Side-chain swaps in a minibinder for Minus agglutinin

The target is Minus agglutinin from Cystobacterineae, possibly a single domain of the protein.

Target sequence: MDVLVDGKHFDALQVGVRVLWEIKTDQFDTYSLFLQNQVANDEAEELREERDIATACGYGFVVGVSSAAHRAALLQREPRLTIVVTGCER

Starting binder sequence: QELEVKVTQEYFGDILFAKFTIRDIKDKSRKRERFYMEYDKEKKEAKFYREGGRQIKVEIKGDRAEAEVKINDNKLILILDKKTLEVKIEVV

The predicted pose of the binder on its target:
Amino acid sequence: MDVLVDGKHFDALQVGVRVLWEIKTDQFDTYSLFLQNQVANDEAEELREERDIATACGYGFVVGVSSAAHRAALLQREPRLTIVVTGCER
Amino acid sequence: QELEVKVTQEYFGDILFAKFTIRDIKDKSRKRERFYMEYDKEKKEAKFYREGGRQIKVEIKGDRAEAEVKINDNKLILILDKKTLEVKIEVV
């Protein structure tokens, strides 16, 4: 269910409130600490770019992750992201 | 279909890290795909991951560790040669 906004893909659009979602289904806490660091660096940079696009186009931006550790790692790098820990992949 | 394939690799001590990025050049509306590889040279263990997903099954074929992935209608193989430490992608 990809949503294309200004050349960038988002996983979903919550239409009523104009919020774009990016879902990371990684089982992040099962990664080695090294991989966690590399993945978090890579994802944080890309999510910042997606947030900037979403907000420039008048949308909110929310990231869904599967664990608190993943959320913490991303916020450590990009504290202004809005990240929700989900128990369900949608 | 036309795929742009980019592979980067870096060493961090005894760990070889690789990032694979695949993009459909003809249909830019499709999200790029990304995969990661971590190879521990001391343990001789290679692990491959799809971004946003689980670890991918690794097949050992001699000196090669391989992970097969499918992107749209294309089958690709992510490859580490454990002897030369060369990392690449082959399209099947």
């Amino acid at each position: 269910m990809d949503v294309l906004v200004d050349g960038k893909h988002f996983d979903a659009l919550q239409v009523g409130v104009r919020v774009l979602w990016e879902i990371k289904t990684d089982q992040f806490d099962t990664y080695s600490l090294f991989l966690q660091n590399q993945v978090a660096n890579d994802e944080a940079e890309e999510l910042r770019e997606e947030r900037d696009i979403a907000t420039a186009c008048g949308y909110g931006f929310v990231v869904g992750v599967s664990s608190a550790a993943h959320r913490a790692a991303l916020l450590q790098r990009e504290p202004r992201l809005t990240i929700v820990v989900t128990g369900c992949e949608r | 279909q036309e795929l742009e394939v980019k592979v980067t690799q870096e060493y961090f001590g005894d760990i070889l890290f690789a990032k694979f990025t695949i993009r459909d050049i003809k249909d830019k509306s499709r999200k790029r795909e990304r995969f990661y590889m971590e190879y521990d040279k001391e343990k001789k263990e290679a692990k491959f991951y799809r971004e946003g997903g689980r670890q991918i099954k690794v097949e050992i074929k001699g000196d090669r560790a391989e992970a097969e992935v499918k992107i749209n209608d294309n089958k690709l193989i992510l490859i580490l040669d454990k002897k030369t430490l060369e990392v690449k992608i082959e399209v099947v």

Every structure and every change in binding described here is a computer prediction, not a measurement.

The first step makes three swaps in the binder's second strand: isoleucine 15 to threonine, phenylalanine 17 to leucine and phenylalanine 20 to tryptophan. The old residues have no contacts to describe, because the starting binder cannot be placed reliably on the target. The variant is a better predicted binder and becomes the working design. Leu17 now rests against Phe34 on a target helix, Thr15 grazes the same ring, and Trp20 makes no consistent contact. Leucine may fit this hydrophobic surface well, but the credit cannot be divided among the three swaps.

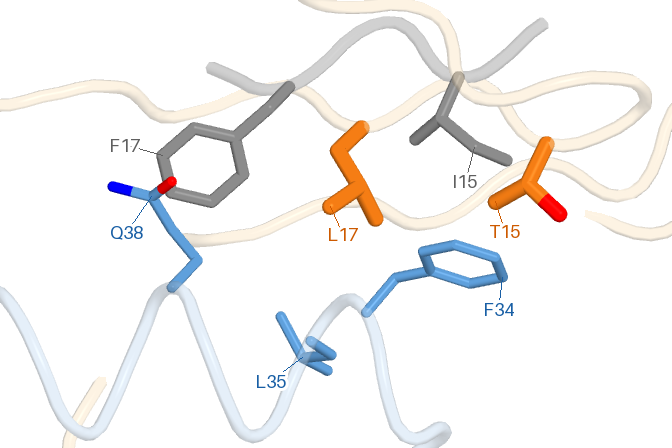
Phenylalanine 17 to leucine and isoleucine 15 to threonine near target Phe34, Leu35 and Gln38, with old side chains in gray, new ones in orange and target residues in blue. The close-ups each come from a single predicted structure, whose polar contacts are dashed; the text counts only contacts that most of the models share.

The next step changes glutamate 10 to methionine in the first strand, where the glutamate only brushes target Gln38. Predicted binding is about the same, and the swap is set aside. Met10 lies more fully against Gln38, and binder Glu38 meets target Leu35, but binder Arg32 comes close to the like-charged Lys8 of the target. Small gains and a repulsion may be cancelling.

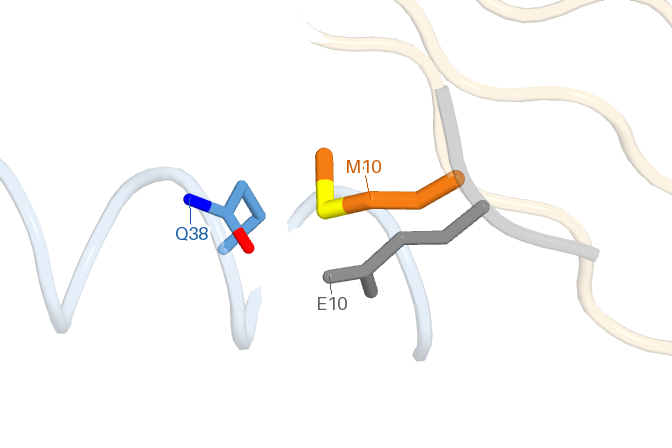
Glutamate 10 to methionine, with target Gln38.

Glutamate 51 to arginine reverses a charge in a binder loop. The glutamate sits near two other acids, target Glu43 and Glu46. The swap leaves predicted binding essentially unchanged and is not kept. Arg51 forms a salt bridge with Glu46 but also approaches target Lys24, and binder Gly52 loses a backbone hydrogen bond to target Asp26. With both signs of charge nearby, the reversal probably trades one repulsion for another.

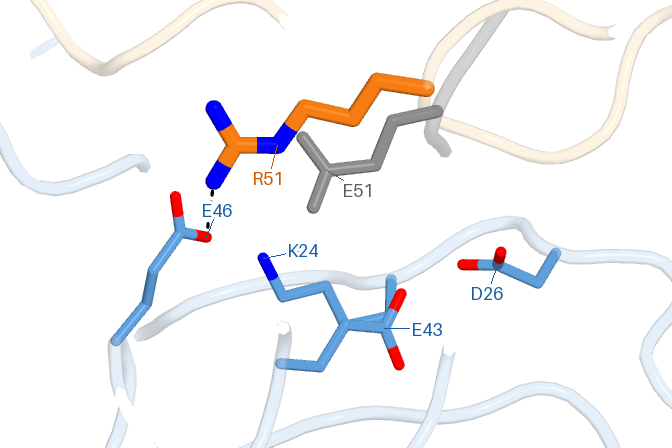
Glutamate 51 to arginine, with target Lys24, Asp26, Glu43 and Glu46.

In another loop, arginine 30 to histidine replaces a side chain that makes only glancing contact with target His9. The variant is neither a better nor a poorer predicted binder, so Arg30 stays. Histidine touches His9 just as lightly, and a new contact between binder Lys19 and target Asp42 brings no evident benefit. This side chain seems to contribute little.

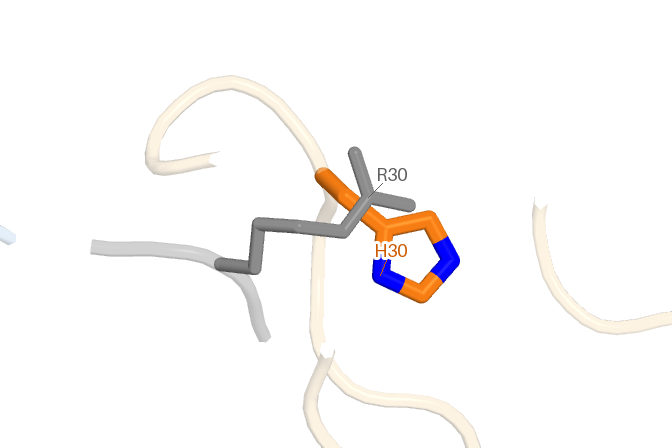
Arginine 30 to histidine, with no target residue close enough to be drawn.

The following step combines aspartate 14 to asparagine, arginine 34 to tyrosine and aspartate 73 to glycine. Both aspartates lie in loops and have no regular contact with the target. Arg34, in the third strand, lies against target Asp42 and forms salt bridges with it and with Glu46. The combination is predicted to weaken binding greatly and is dropped. The binder no longer has a dependable position on the target. The lost salt bridges are the likeliest cause, although this step alone cannot show that.

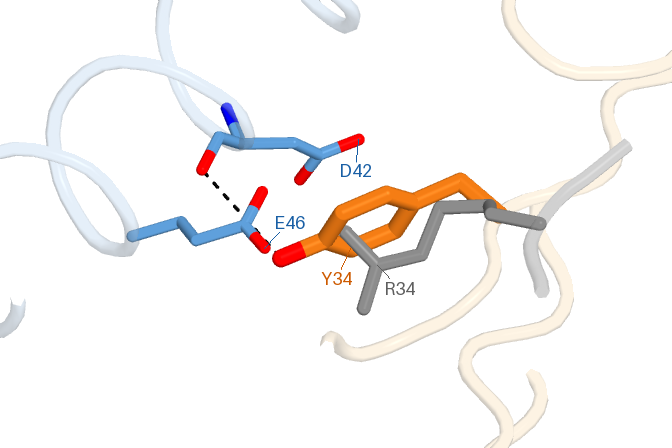
Arginine 34 to tyrosine, one of the three swaps, with target Asp42 and Glu46.

Arginine 34 to tyrosine is then made by itself, replacing the same partner of target Asp42 and Glu46. This too is a far poorer predicted binder, and the working design keeps its arginine. Again no reliable complex emerges, so this swap is enough to account for the previous loss. A neutral, rigid ring presumably cannot stand in for a flexible positive side chain on the acidic face of the target helix.

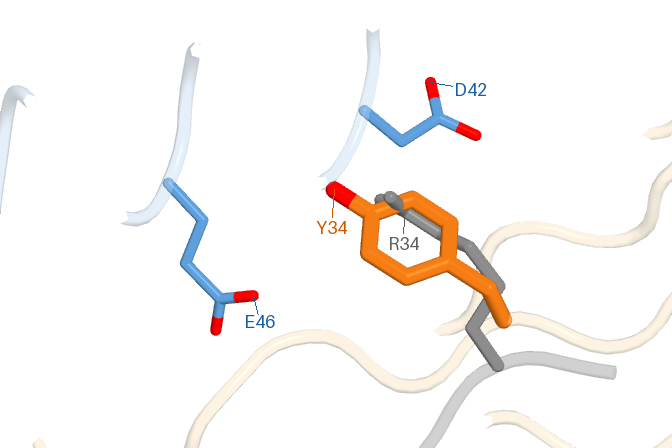
Arginine 34 to tyrosine alone, with target Asp42 and Glu46.

Glutamate 10 to aspartate comes next, together with tyrosine 36 to aspartate. Glu10 has only its light contact with target Gln38, whereas Tyr36, in the third strand, covers target Leu35, Gln38 and Val39 and hydrogen bonds to Asp42. The pair is predicted to weaken binding and is discarded. The binder's placement becomes uncertain, leaving no new contacts to read. Position 36 is the stronger suspect, since aspartate would remove a broad hydrophobic surface and put a negative charge near Asp42, but neither swap is tested alone.

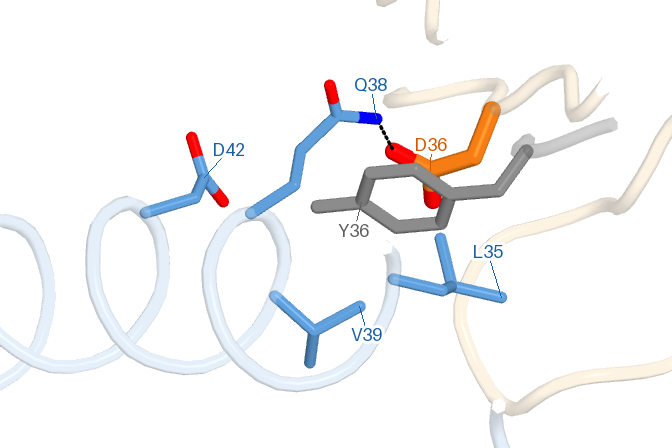
Tyrosine 36 to aspartate, with target Leu35, Gln38, Val39 and Asp42.

Glutamate 10 to methionine now returns, paired with phenylalanine 12 to glutamate in the same strand. Glu10 skims target Gln38, and Phe12 leans on target Phe34. The result is a better predicted binder, and both swaps enter the working design. Met10 settles against Gln38, while Glu12 keeps the contact with Phe34, presumably through the hydrocarbon part of its side chain. Binder Leu17 also reaches target Leu35, and binder Lys31 meets target His9 and is no longer close to target Lys24. Since Met10 alone made no difference, the gain appears to need Glu12, perhaps in cooperation with the methionine. Replacing the bulky ring may let neighboring residues seat more closely.

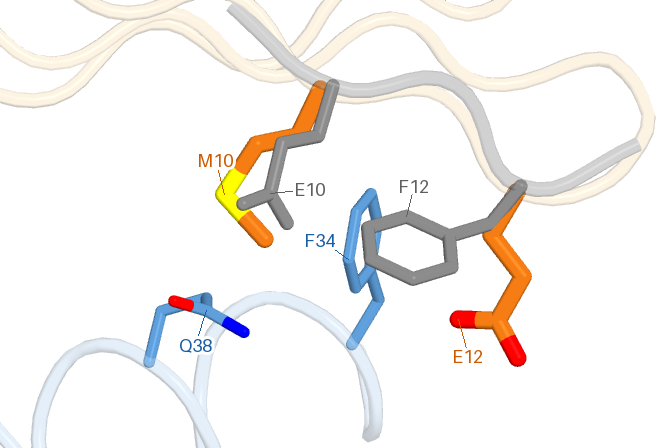
Glutamate 10 to methionine and phenylalanine 12 to glutamate, with target Phe34 and Gln38.

Valine 7 to lysine alters a first-strand position that has no lasting contact with the target. Predicted binding holds level, and the valine is retained. The lysine finds no partner either, although binder Glu38 picks up a contact with target Leu35. Position 7 apparently lies outside the interface.

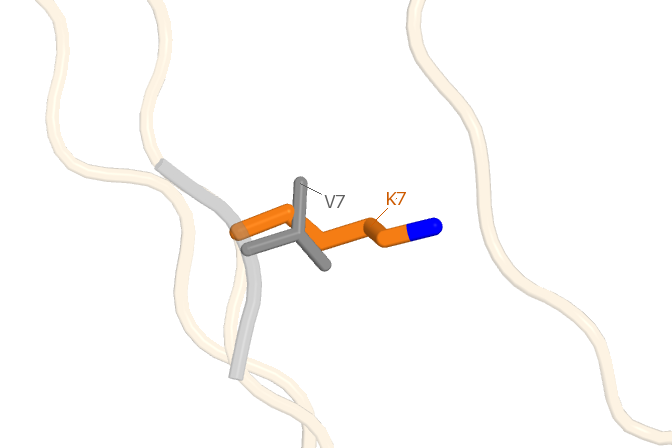
Valine 7 to lysine, with no target residue near enough to be drawn.

Glutamate 12 to threonine shortens a side chain that lies against target Phe34. This step is predicted to weaken binding, so Glu12 remains. Thr12 still touches Phe34, and binder Arg32 gains a salt bridge with target Glu46, but binder Leu17 loses target Leu35. Phenylalanine, glutamate and threonine all reach Phe34, so that contact does not explain their differences. Of the three, only glutamate goes with the contact between Leu17 and Leu35, which suggests an indirect effect on how the strands sit.

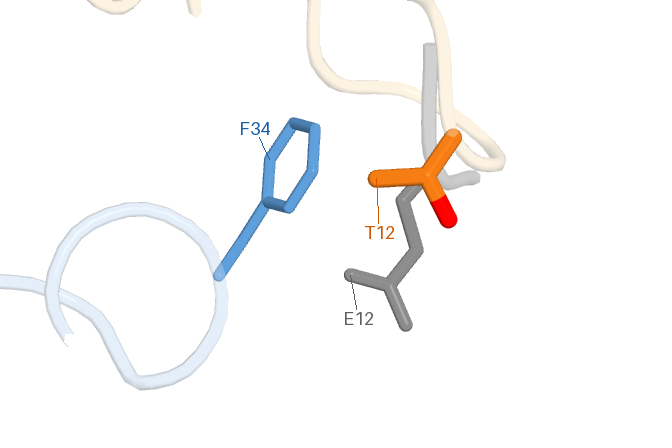
Glutamate 12 to threonine, with target Phe34.

The next step pairs leucine 17 to phenylalanine with glutamate 51 to proline. Leu17 spans target Phe34, Leu35 and Gln38, while Glu51 presses against target Glu43 and remains near Glu46. The variant is a poorer predicted binder and is not carried forward. Phe17 touches only Phe34, and Pro51 has no stable contact. Binder Thr15 also loses Phe34, and binder Gly52 loses its hydrogen bonds to target Thr25. The ring may fit less well than leucine, or proline may distort the loop, and either could explain the result.

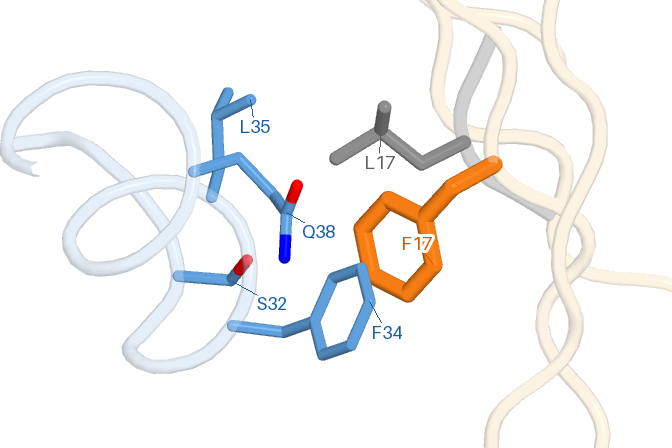
Leucine 17 to phenylalanine, with target Ser32, Phe34, Leu35 and Gln38.

Leucine 17 to valine is tried along with arginine 50 to isoleucine. The leucine has the same three partners, and Arg50, in the fourth strand, just reaches target Asp26. Together the swaps are predicted to weaken binding, and the working design stands. Val17 keeps target Phe34 and Leu35 but falls short of Gln38, and Ile50 makes no persistent contact. Among other shifts, binder Gly52 loses its bond to the backbone of target Thr25. Leucine may have the best reach at position 17, but both alternatives arrive with a second swap and a disturbed Gly52.

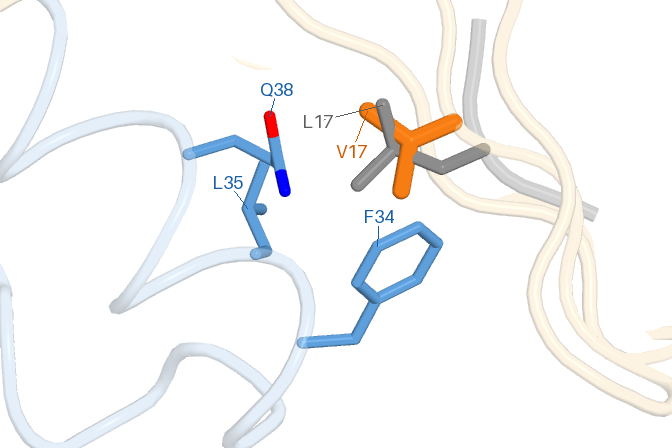
Leucine 17 to valine, with target Phe34, Leu35 and Gln38.

Lysine 31 to arginine concerns a loop residue that rests on target His9 and forms salt bridges with target Asp11 and Glu22. There is no appreciable change in predicted binding, and the lysine stays. Arg31 preserves those contacts and adds a hydrogen bond to the His9 backbone, while binder Arg32 switches its salt bridge from target Glu49 to Glu46. The shared positive charge probably matters more than the extra bond.

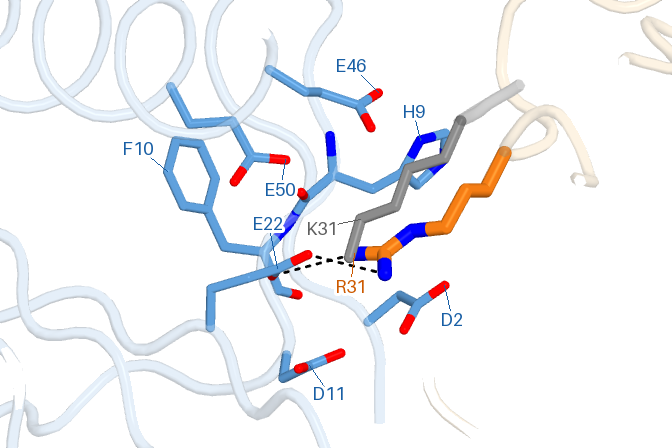
Lysine 31 to arginine, with nearby target residues including His9, Asp11 and Glu22.

Glutamate 51 to methionine revisits the loop acid that touches target Glu43 and sits near Glu46. The swap is predicted to strengthen binding greatly and joins the working design. Met51 lies against target Asp42 and Glu43. Binder Lys31 gains a salt bridge with target Glu50, binder Arg34 gains one with target Glu45, and binder Arg54 meets target Gln27, although binder Thr15 and Lys31 lose their contacts with target Phe34 and His9, respectively. Removing the negative charge is probably only part of the reason, since arginine and the proline-containing variant also removed it without a gain. Methionine offers a flexible, neutral surface without arginine's repulsion from target Lys24 or proline's backbone constraint.

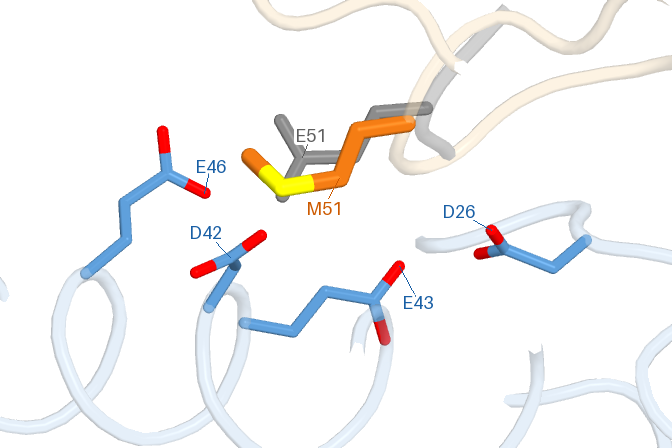
Glutamate 51 to methionine, with target Asp26, Asp42, Glu43 and Glu46.

In the third strand, glutamate 38 to valine replaces a residue that hydrogen bonds to target Ser32. The variant is a better predicted binder, and the swap is kept. Val38 sits against target Leu35, and binder Thr15 regains target Phe34, while binder Arg34 gives up a hydrogen bond to the backbone of target Asp42. Valine suits strands and is likely a better neighbor for Leu35 than a charged group, enough to outweigh the lost hydrogen bonds.

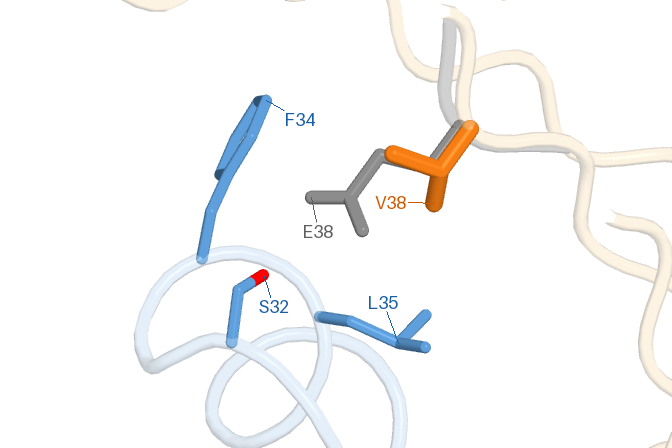
Glutamate 38 to valine, with target Ser32, Phe34 and Leu35.

Arginine 34 to lysine changes a residue that now lies against target Asp42 and pairs with target Glu45. Predicted binding is much the same, and Arg34 is retained. Lys34 keeps the Asp42 contact without the salt bridge, and binder Ser29 loses target Gly7 while gaining a backbone hydrogen bond to target His9. Set beside the earlier tyrosine result, this suggests that a flexible positive side chain matters more than one particular salt bridge.

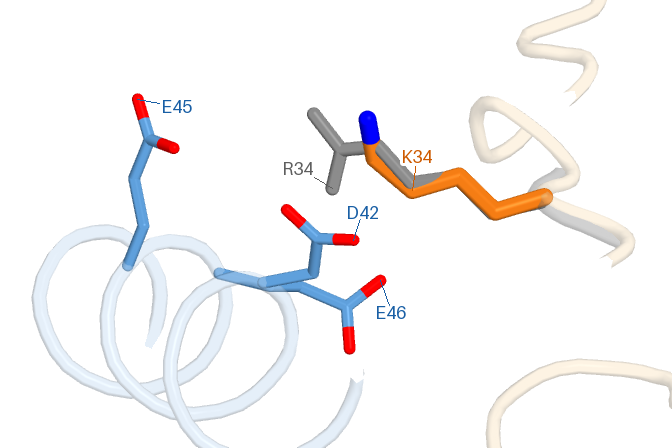
Arginine 34 to lysine, with target Asp42, Glu45 and Glu46.

The best design overall is the working design reached with Val38. It also carries Met10, Glu12, Thr15, Leu17, Trp20 and Met51, and it is a far better predicted binder than the start, with a confidently modelled interface.

Final binder sequence: QELEVKVTQMYEGDTLLAKWTIRDIKDKSRKRERFYMVYDKEKKEAKFYRMGGRQIKVEIKGDRAEAEVKINDNKLILILDKKTLEVKIEVV

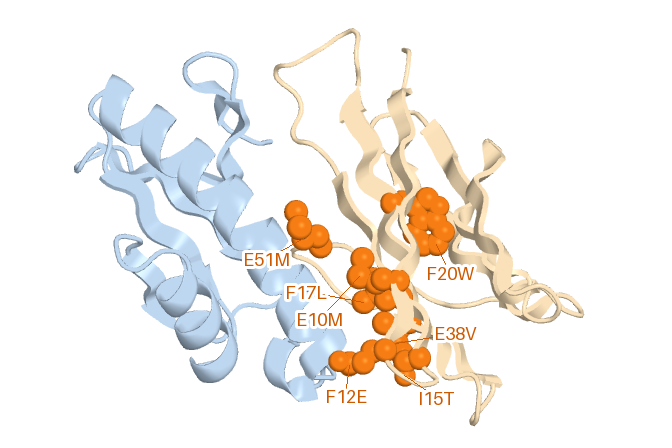
The whole final complex, with the target in pale blue, the binder in pale orange and the side chains that differ from the start as orange spheres.

The predictions favor a binder that covers the target's helical patch of Phe34, Leu35, Gln38 and Val39 with mostly uncharged side chains. Binder Met10, Leu17, Tyr36 and Val38 do this, helped by Thr15 and by Tyr49, which lies against target Tyr31 and Leu35. Position 12 is the exception, where glutamate does better than phenylalanine or threonine alongside Met10.

Around that patch, the modelled interface pairs positive binder residues with target acids: Lys19 with Asp42, Arg32 with Glu49, Arg34 with Glu45, and Lys31 with Asp11, Glu22 and Glu50. Either lysine or arginine serves at positions 31 and 34. At position 51 the predictions favor neutral methionine, next to a Gly52 whose backbone hydrogen bonds to target Thr25, Asp26 and Glu43. They most clearly disfavor tyrosine at binder position 34 and acids at 38 and 51. On the less certain evidence of paired swaps, they also argue against aspartate at 36, proline at 51, and phenylalanine or valine at 17.